Changing a minibinder against an Actinoplanes PH domain-containing protein

The target is a PH domain-containing protein from Actinoplanes, possibly a single domain of it.

Target sequence: MIRSPERPYRAGLALVAGVAFLTHAAAADGLFDTVLNGLTGVAGVVLAWRVYATGVVLTPVAVRDIRVLRRPSWPTSEIADVTYGRPGGLWGGQCLMLTLRDGAVVPLLGSRVYAHFPIAAHPRWLAATAATLRDVIR

Starting binder: SPDLKEDEALQAIFIQGFKMMPKLIEIFEEIKELKRQLKAAEDAGASEEEIAEIKAKLEEAKKKKREIRLSFFLSMVKNIAYAKSD

Predicted complex (target, then binder):
Amino acid sequence: MIRSPERPYRAGLALVAGVAFLTHAAAADGLFDTVLNGLTGVAGVVLAWRVYATGVVLTPVAVRDIRVLRRPSWPTSEIADVTYGRPGGLWGGQCLMLTLRDGAVVPLLGSRVYAHFPIAAHPRWLAATAATLRDVIR
Amino acid sequence: SPDLKEDEALQAIFIQGFKMMPKLIEIFEEIKELKRQLKAAEDAGASEEEIAEIKAKLEEAKKKKREIRLSFFLSMVKNIAYAKSD
């Protein structure tokens, strides 16, 4: 299982926020404020759990990208190459990239790392991980 | 792009939460001060009219706090629905 080393920080922030809302729900006056804070707090805890669980799973028949909300999967027979690069969007960072046999390029967001996170060799880690995954698929 | 819908949604939730936090801090401090003023007025034996005025301000502040939290919660639900849509 390939996991972003940054996921504990993001999960920790979501957990702190969720617990804060749950604490306010316990102290709220009235049903509406208790329910609103409680639902938001539960959502924060669930989000923390989902962020912590992110990663990339290789099975004999497929590569599965475990994202926060979605878990897309690609059969190994559809995968032409594994590289790394920038997935786009406003967040930045780098992740593993699949090139499909039809020419489409899809990101494995469960492997995303950010340049400002202090992992001294994260481009080397992505390159080595891409080579390993490519060898297993081929 | 369909592959980045989740990333966009999570970013929107983060940005909206970040914008909400100063507003919540301000309203929490206002509510805290109004509660202190209410207790001080009650302990000092202030008029019924003065106490009622402070209570009205407190209820208005609580309503604003609720509106801020509800707005964020609904926005969060909308972004999650967007992320899961095809």
């Amino acid at each position: 299982m390939i996991r972003s080393p940054e996921r504990p920080y993001r999960a920790g922030l979501a957990l702190v926020a969720g617990v804060a809302f749950l604490t306010h729900a316990a102290a709220a006056d009235g049903l509406f404020d208790t329910v609103l804070n409680g639902l938001t707090g539960v959502a924060g805890v669930v989000l923390a759990w989902r962020v912590y669980a992110t990663g990339v799973v290789l099975t004999p028949v497929a590569v599965r990208d475990i994202r926060v909300l979605r878990r897309p999967s690609w059969p190994t027979s559809e995968i032409a190459d594994v590289t790394y690069g920038r997935p786009g969007g406003l967040w930045g960072g780098q992740c593993l990239m699949l090139t499909l046999r039809d020419g489409a390029v899809v990101p494995l967001l469960g492997s995303r790392v950010y340049a400002h996170f202090p992992i001294a060799a994260h481009p080397r880690w992505l390159a080595a991980t891409a080579a390993t995954l490519r060898d297993v698929i081929r | 792009s369909p592959d980045l819908k989740e990333d966009e949604a999570l970013q929107a939730i983060f940005i909206q939460g970040f914008k909400m936090m100063p507003k919540l801090i301000e309203i929490f401090e206002e509510i805290k001060e109004l509660k202190r003023q209410l207790k001080a007025a009650e302990d000092a034996g202030a008029s019924e009219e003065e106490i009622a005025e402070i209570k009205a301000k407190l209820e208005e502040a609580k309503k604003k706090k609720r509106e801020i939290r509800l707005s964020f919660f609904l926005s969060m639900v909308k972004n999650i629905a967007y992320a899961k849509s095809d």

All structures and binding effects described here were computed, and none was measured.

Round 1. E6F and D7H were made in the starting binder, the first reference, and the calculation disfavored them. The variant could not be placed reliably on the target. Binder Glu6 had hydrogen-bonded to the backbone of target Val68, Leu69 and Arg70, while Asp7 had formed a salt bridge with target Arg112. Removing both acids from the first helix probably undermined this polar attachment.

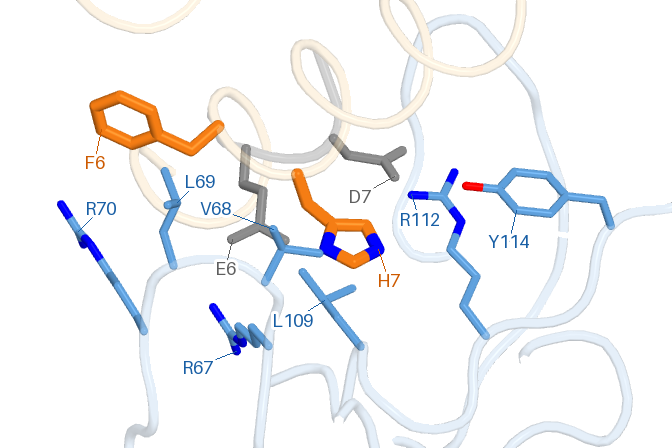
E6F and D7H near target Arg67 to Arg70 and Arg112, with old side chains gray, new ones orange and target residues blue. These views use one predicted model apiece and draw its polar contacts as dashes; the description keeps to bonds found in a majority of the models.

Round 2. D7V with K84R had essentially no predicted effect, so the reference stayed. Binder Val7 gave up the salt bridge and the contact with target Trp91, resting against target Leu109 and Arg112 instead. Binder Arg84 kept the hydrogen bond to target Leu69 and added packing there and a backbone bond to target Arg70. Gains and losses may have cancelled.

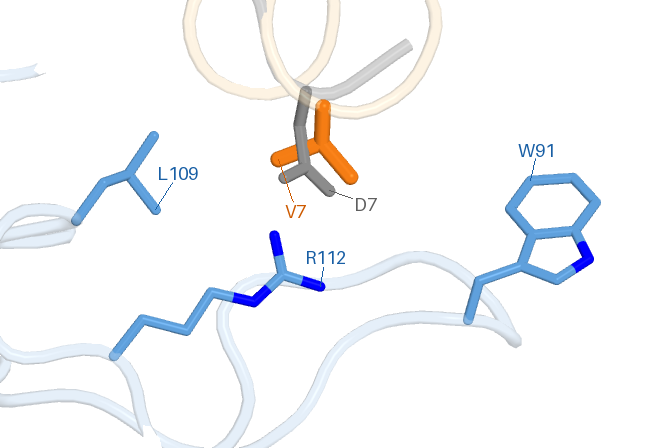
D7V beside target Trp91, Leu109 and Arg112.

Round 3. For M76E with D86M, the predicted effect was negative. No dependable binding arrangement emerged. Binder Met76, in the second helix, had lain against target Ala43, and the terminal Asp86 had paired with target Arg70. Placing a charge on a nonpolar surface could have been costly, as could losing the salt bridge.

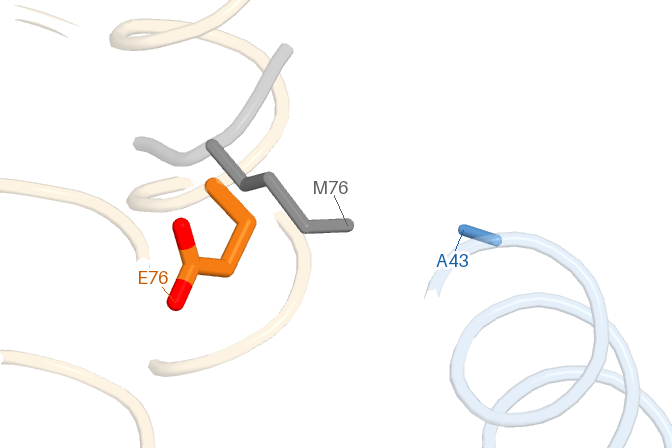
M76E next to target Ala43.

Round 4. The calculation favored M21F with R69Q, and this variant became the reference. Binder Gln69 preserved the arginine's contact with target Leu36 and hydrogen bond to target Asn37, so neither required a positive charge. Binder position 21 made no lasting target contact before or after, although nearby Leu24 now reached target Phe21. The benefit could not be assigned to either change.

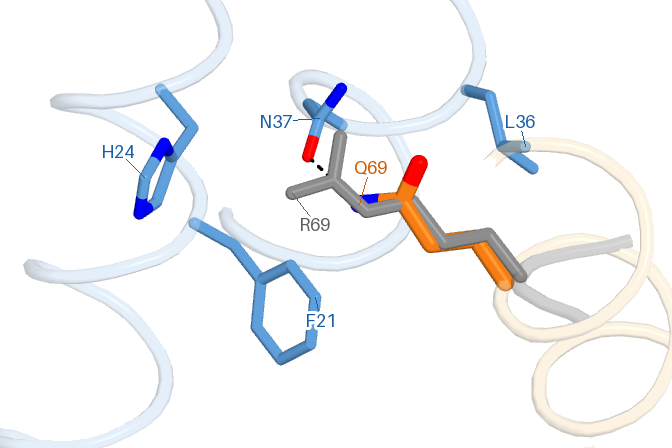
R69Q among target Phe21, His24, Leu36 and Asn37.

Round 5. L10I, made alone, had a positive predicted effect and was carried forward. Both side chains touched target Val68, and the difference appeared a helical turn away. Binder Phe14 left target Trp91 for Arg10, Ala14 and Leu47, while binder Gln11 lost target Leu90. Isoleucine branches closer to the backbone than leucine, which may have let the first helix settle with its aromatic ring better seated.

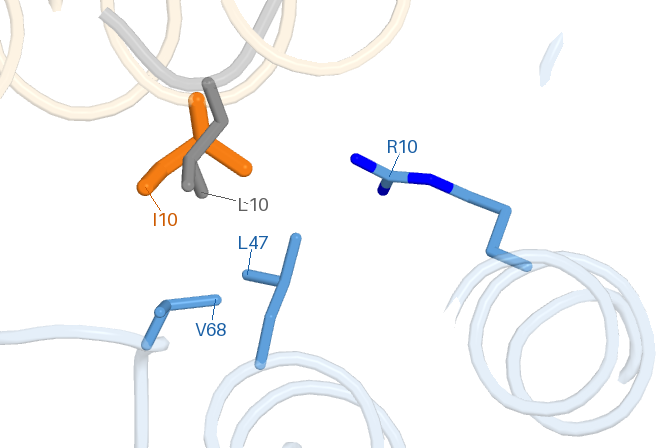
L10I with target Arg10, Leu47 and Val68.

Round 6. D3P and A83S together were disfavored by the calculation. Binder Asp3 had formed a salt bridge with target Arg67, whereas Pro3 lay against target Gly88 and Gly89. Neighboring Leu4 shifted from target Pro87 to Pro107 and Leu109. Binder Ser83 retained the backbone bond to target Arg70, so the lost charge pair and displaced helix tip seemed the likelier causes.

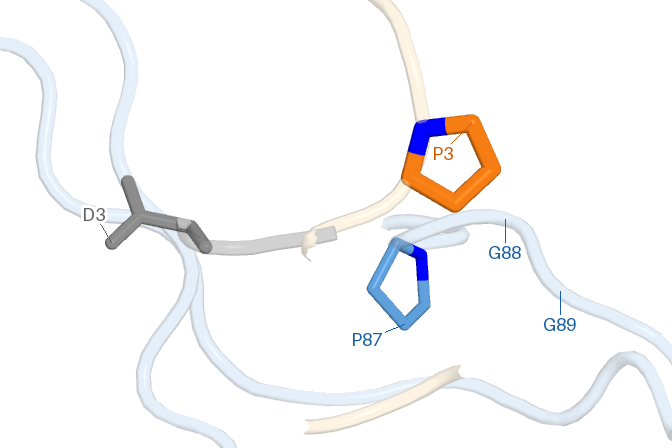
D3P near target Pro87, Gly88 and Gly89, with the old binder laid onto the new pose.

Round 7. I25H with K84L was favored by the calculation and supplied the next reference. Binder Lys84 had by now only grazed target Arg70. Leu84 made a backbone hydrogen bond to that residue and nestled against target Leu69, a natural nonpolar partner. Binder position 25 had no persistent target contact in either form. The leucine offered the visible explanation, but it was not tested alone.

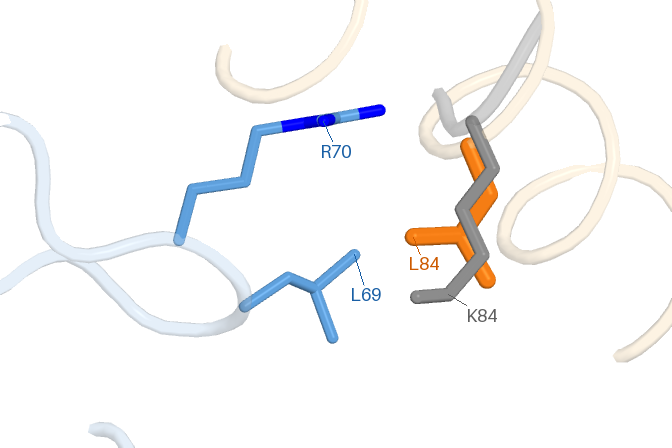
K84L beside target Leu69 and Arg70.

Round 8. The predicted effect of I10R with L84M was strongly negative. The model found no convincing way to seat the variant. Binder Ile10 and Leu84 had covered the adjacent target residues Val68 and Leu69. Methionine is a mild substitute for leucine, so suspicion fell mainly on the arginine, which brought a long, charged side chain to a nonpolar site near target Arg10.

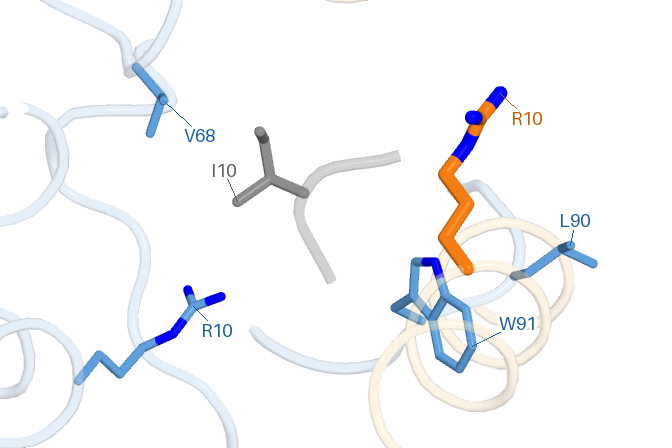
I10R near target Arg10, Val68, Leu90 and Trp91, with the variant laid onto the earlier design's pose.

Round 9. A83D with L84Y was heavily disfavored by the calculation. Binder Asp83 kept the backbone bond to target Arg70, added a salt bridge to it and touched target Leu69. Tyr84, however, only skimmed both residues, losing the leucine's packing and backbone bond. The larger ring perhaps fitted poorly, and a new charge pair was not enough to rescue the variant.

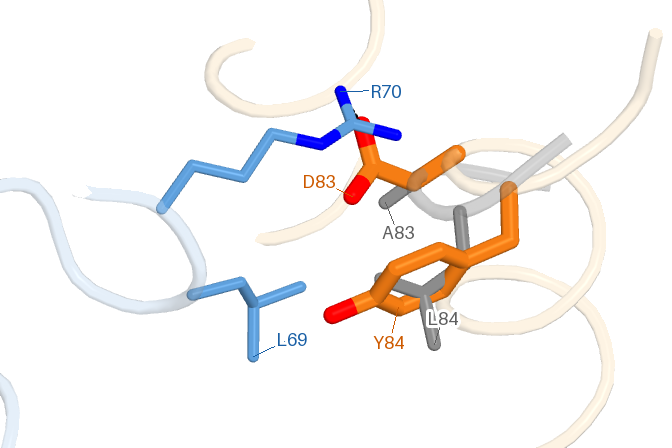
A83D and L84Y beside target Leu69 and Arg70.

Round 10. I10F and L70W produced a large negative predicted effect. Binder Phe10 reached target Leu47 and Leu69 as well as Val68, and binder Trp70 added target Phe32 to its contact with Leu36. Meanwhile, binder Phe14 lost target Arg10 and Ala14, partly undoing round 5. Extra bulk at position 10 may have displaced that ring, a reminder that a side chain can gain contacts at its neighbor's expense.

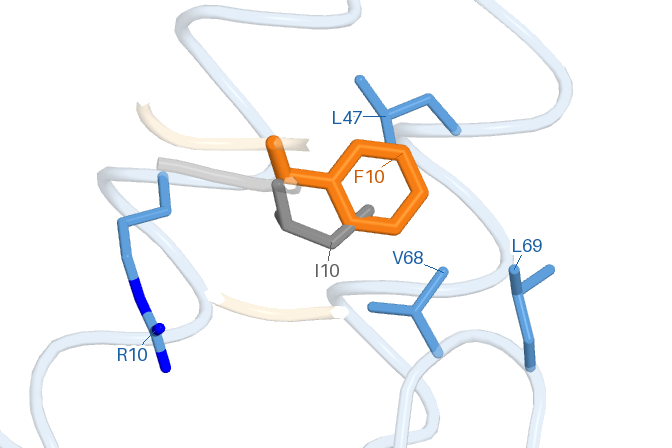
I10F among target Arg10, Leu47, Val68 and Leu69.

Round 11. Pairing L4H with L70W also had a negative predicted effect. Binder Leu4 had rested on target Pro87 and Gly88, but the more polar His4 scarcely reached Pro87. Binder Trp70 touched only target Leu36, as the leucine had. The variant thus seemed to surrender useful loop packing and gain nothing from the larger ring.

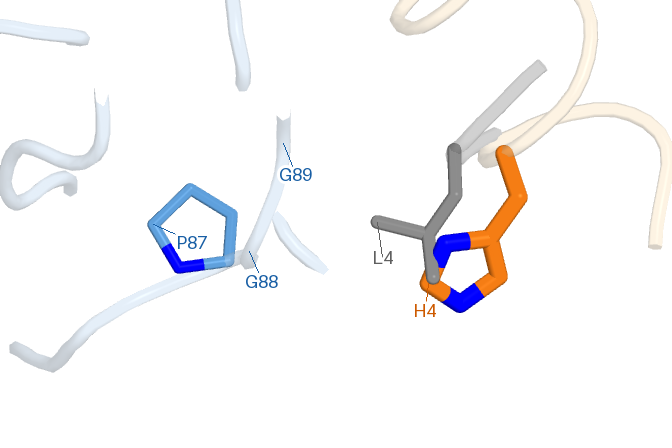
L4H by target Pro87, Gly88 and Gly89.

Round 12. The calculation disfavored D7Q with E8L. Binder Gln7 hydrogen-bonded to target Arg112 and the Pro87 backbone, but lacked the aspartate's salt bridge and bond to target Tyr114. Binder Glu8 had hydrogen-bonded to the backbone of target Leu90 and engaged Trp91, whereas Leu8 merely leaned on Gly89 and Leu90. Weaker polar anchoring along this loop was a plausible cause.

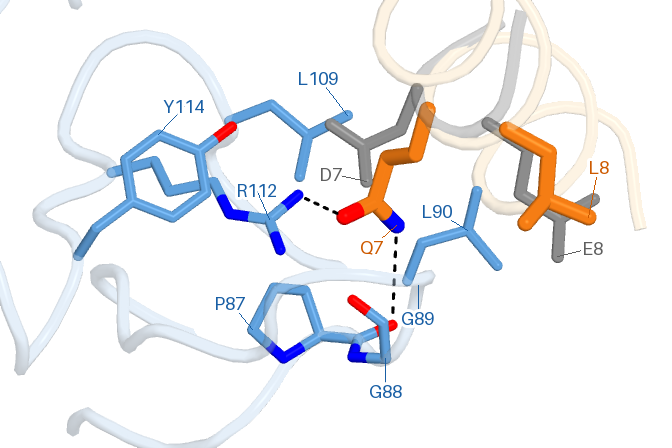
D7Q and E8L near target Pro87 to Leu90, Leu109, Arg112 and Tyr114.

Round 13. With E8L and L70M, the predicted effect was again negative. Binder Leu8 once more lacked the hydrogen bonds to target Leu90 and Trp91, and binder Gln11 also lost Trp91. Binder Met70 traded target Leu36 for Phe32. The repeated pattern suggested that Glu8 helped hold the loop, though the methionine may have contributed to the decline.

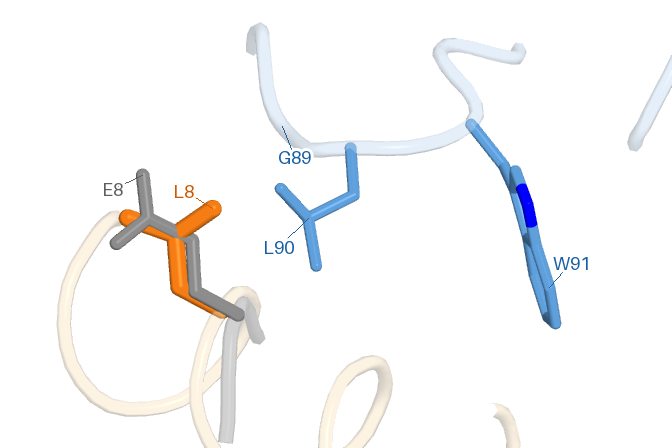
E8L beside target Gly89, Leu90 and Trp91.

Round 14. E6Q on its own was disfavored by the calculation. Binder Gln6 touched target Leu69 and Arg70 but lost the glutamate's hydrogen bonds to the backbone of target Val68 and Leu69. Binder Ala83 and Leu84 also lost their bonds to target Arg70. A carboxylate accepts hydrogen bonds through both oxygens, so it probably suited this stretch of backbone better than an amide of similar size.

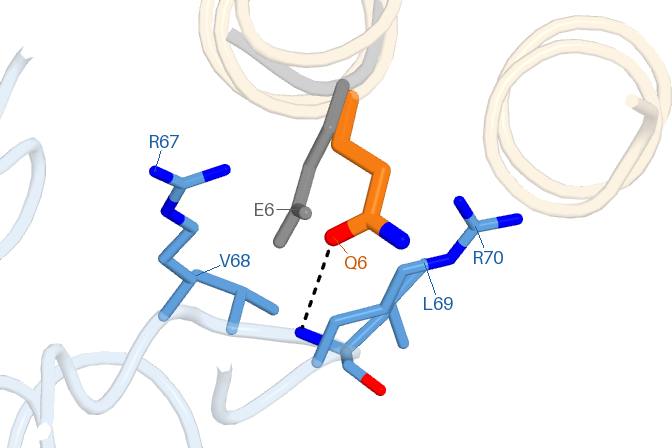
E6Q along target Arg67, Val68, Leu69 and Arg70.

Round 15. L4E combined with E8I gave a negative predicted effect. Binder Glu4 made only glancing contact with target Pro87, and Ile8 touched target Leu90 without the earlier hydrogen bonds. Binder Asp3 and Asp7 also lost packing against target Arg67 and Arg112, respectively. The loop appeared to prefer the original arrangement, nonpolar at binder position 4 and polar at 8.

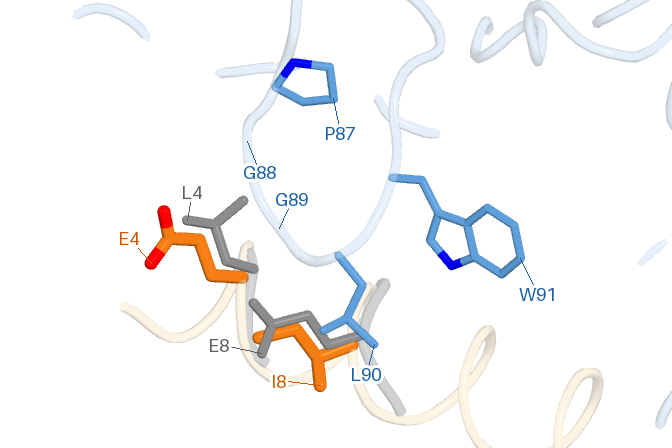
E8I and L4E along the target loop from Pro87 to Trp91.

Round 16. F28V with Q69D had a positive predicted effect and became the reference. Binder Val28 largely withdrew from target His24, which binder Lys65 now packed against and hydrogen-bonded to. Binder Asp69 kept target Leu36 and the bond to Asn37, while binder Phe72 took over its contact with target Phe21. Smaller side chains may have made room for these neighbors, though neither change was isolated.

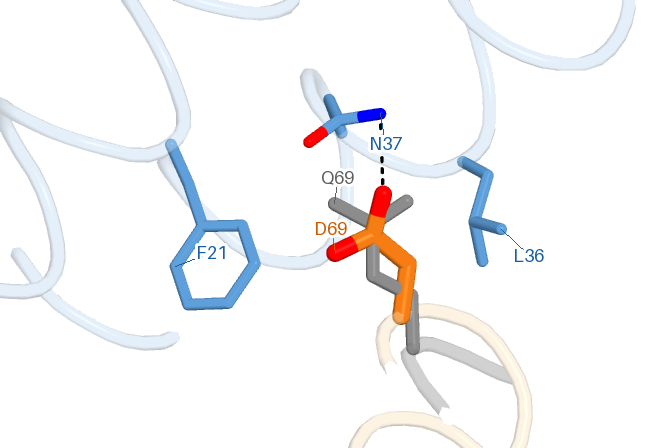
Q69D with target Phe21, Leu36 and Asn37.

Round 17. D7R and M76L were disfavored by the calculation. Binder Arg7 turned toward target Pro87 and Leu109, abandoning the salt bridge to target Arg112, whose charge it now shared. Binder Leu76 only brushed target Ala43, where the longer methionine had covered both Thr40 and Ala43. Charge reversal and shorter reach could each have mattered.

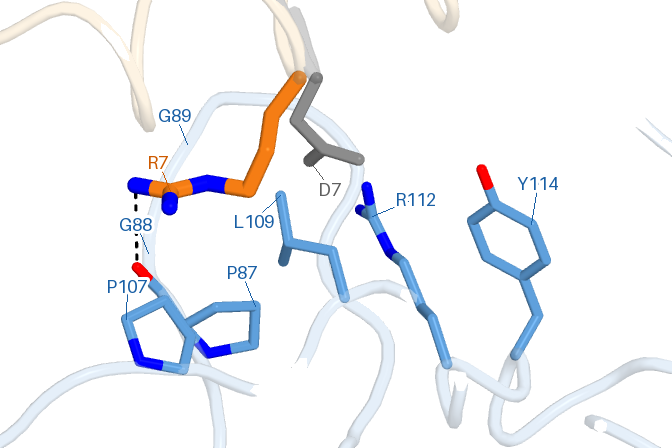
D7R near target Pro87, Leu109, Arg112 and Tyr114.

Round 18. The calculation was roughly indifferent to D7E with F14H, and the reference was retained. Binder Glu7 moved its salt bridge from target Arg112 to Arg10 and hydrogen-bonded to Tyr114. Binder His14 bonded to the backbone of target Arg10 and kept Leu47, but lost Ala14 and Val51. New polar contacts may have offset the reduced packing.

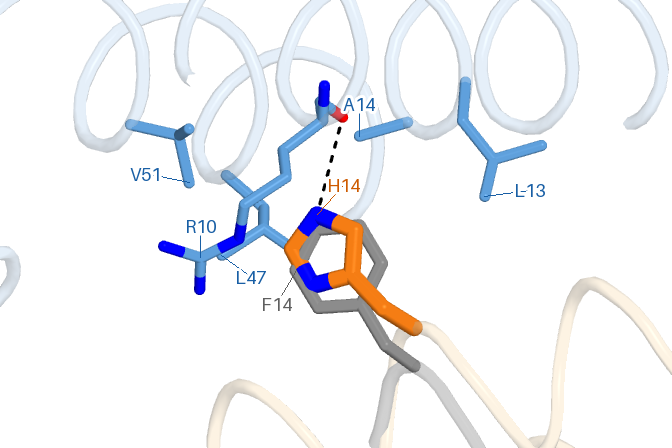
F14H among target Arg10, Leu13, Ala14, Leu47 and Val51.

The best design was the reference from round 16, carrying L10I, M21F, I25H, F28V, R69D and K84L. The calculation strongly favored it over the start and modelled its interface with confidence.

Final binder: SPDLKEDEAIQAIFIQGFKMFPKLHEIVEEIKELKRQLKAAEDAGASEEEIAEIKAKLEEAKKKKREIDLSFFLSMVKNIAYALSD

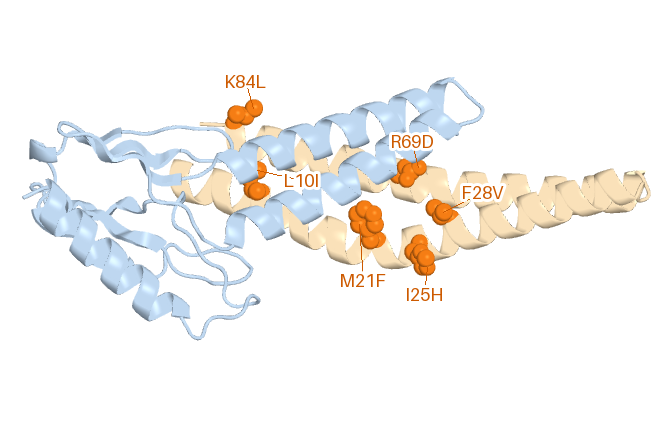
The final complex, with the target pale blue, the binder pale orange and side chains that differ from the start as orange spheres.

On the binder's first helix, the predictions favor glutamate at position 6 for the backbone of target Val68 and Leu69, and isoleucine at 10 for target Val68 and Leu47. These preferences rest on single changes, whereas the others come from pairs and are less certain. Binder Asp3 and Asp7 complement target Arg67 and Arg112, though position 7 tolerated valine or glutamate in some company. Leu4 suits target Pro87, and a ring at 14 suits the patch around target Leu47. Glu8 also seems worth keeping, despite having no steady contact in the final model.

On the second helix, the predictions favor a small hydrogen-bond acceptor at 69 for target Asn37, leucine at 70 for target Leu36, methionine at 76 for target Thr40 and Ala43, and leucine at 84 for target Leu69. Binder Lys62, Lys65 and Arg66 supply polar contacts and Phe72 and Phe73 supply packing, but none was varied. The predictions argue against losing the acid at 6, arginine at 7 or 10, large rings at 10, 70 or 84, polar residues at 4 and nonpolar ones at 8.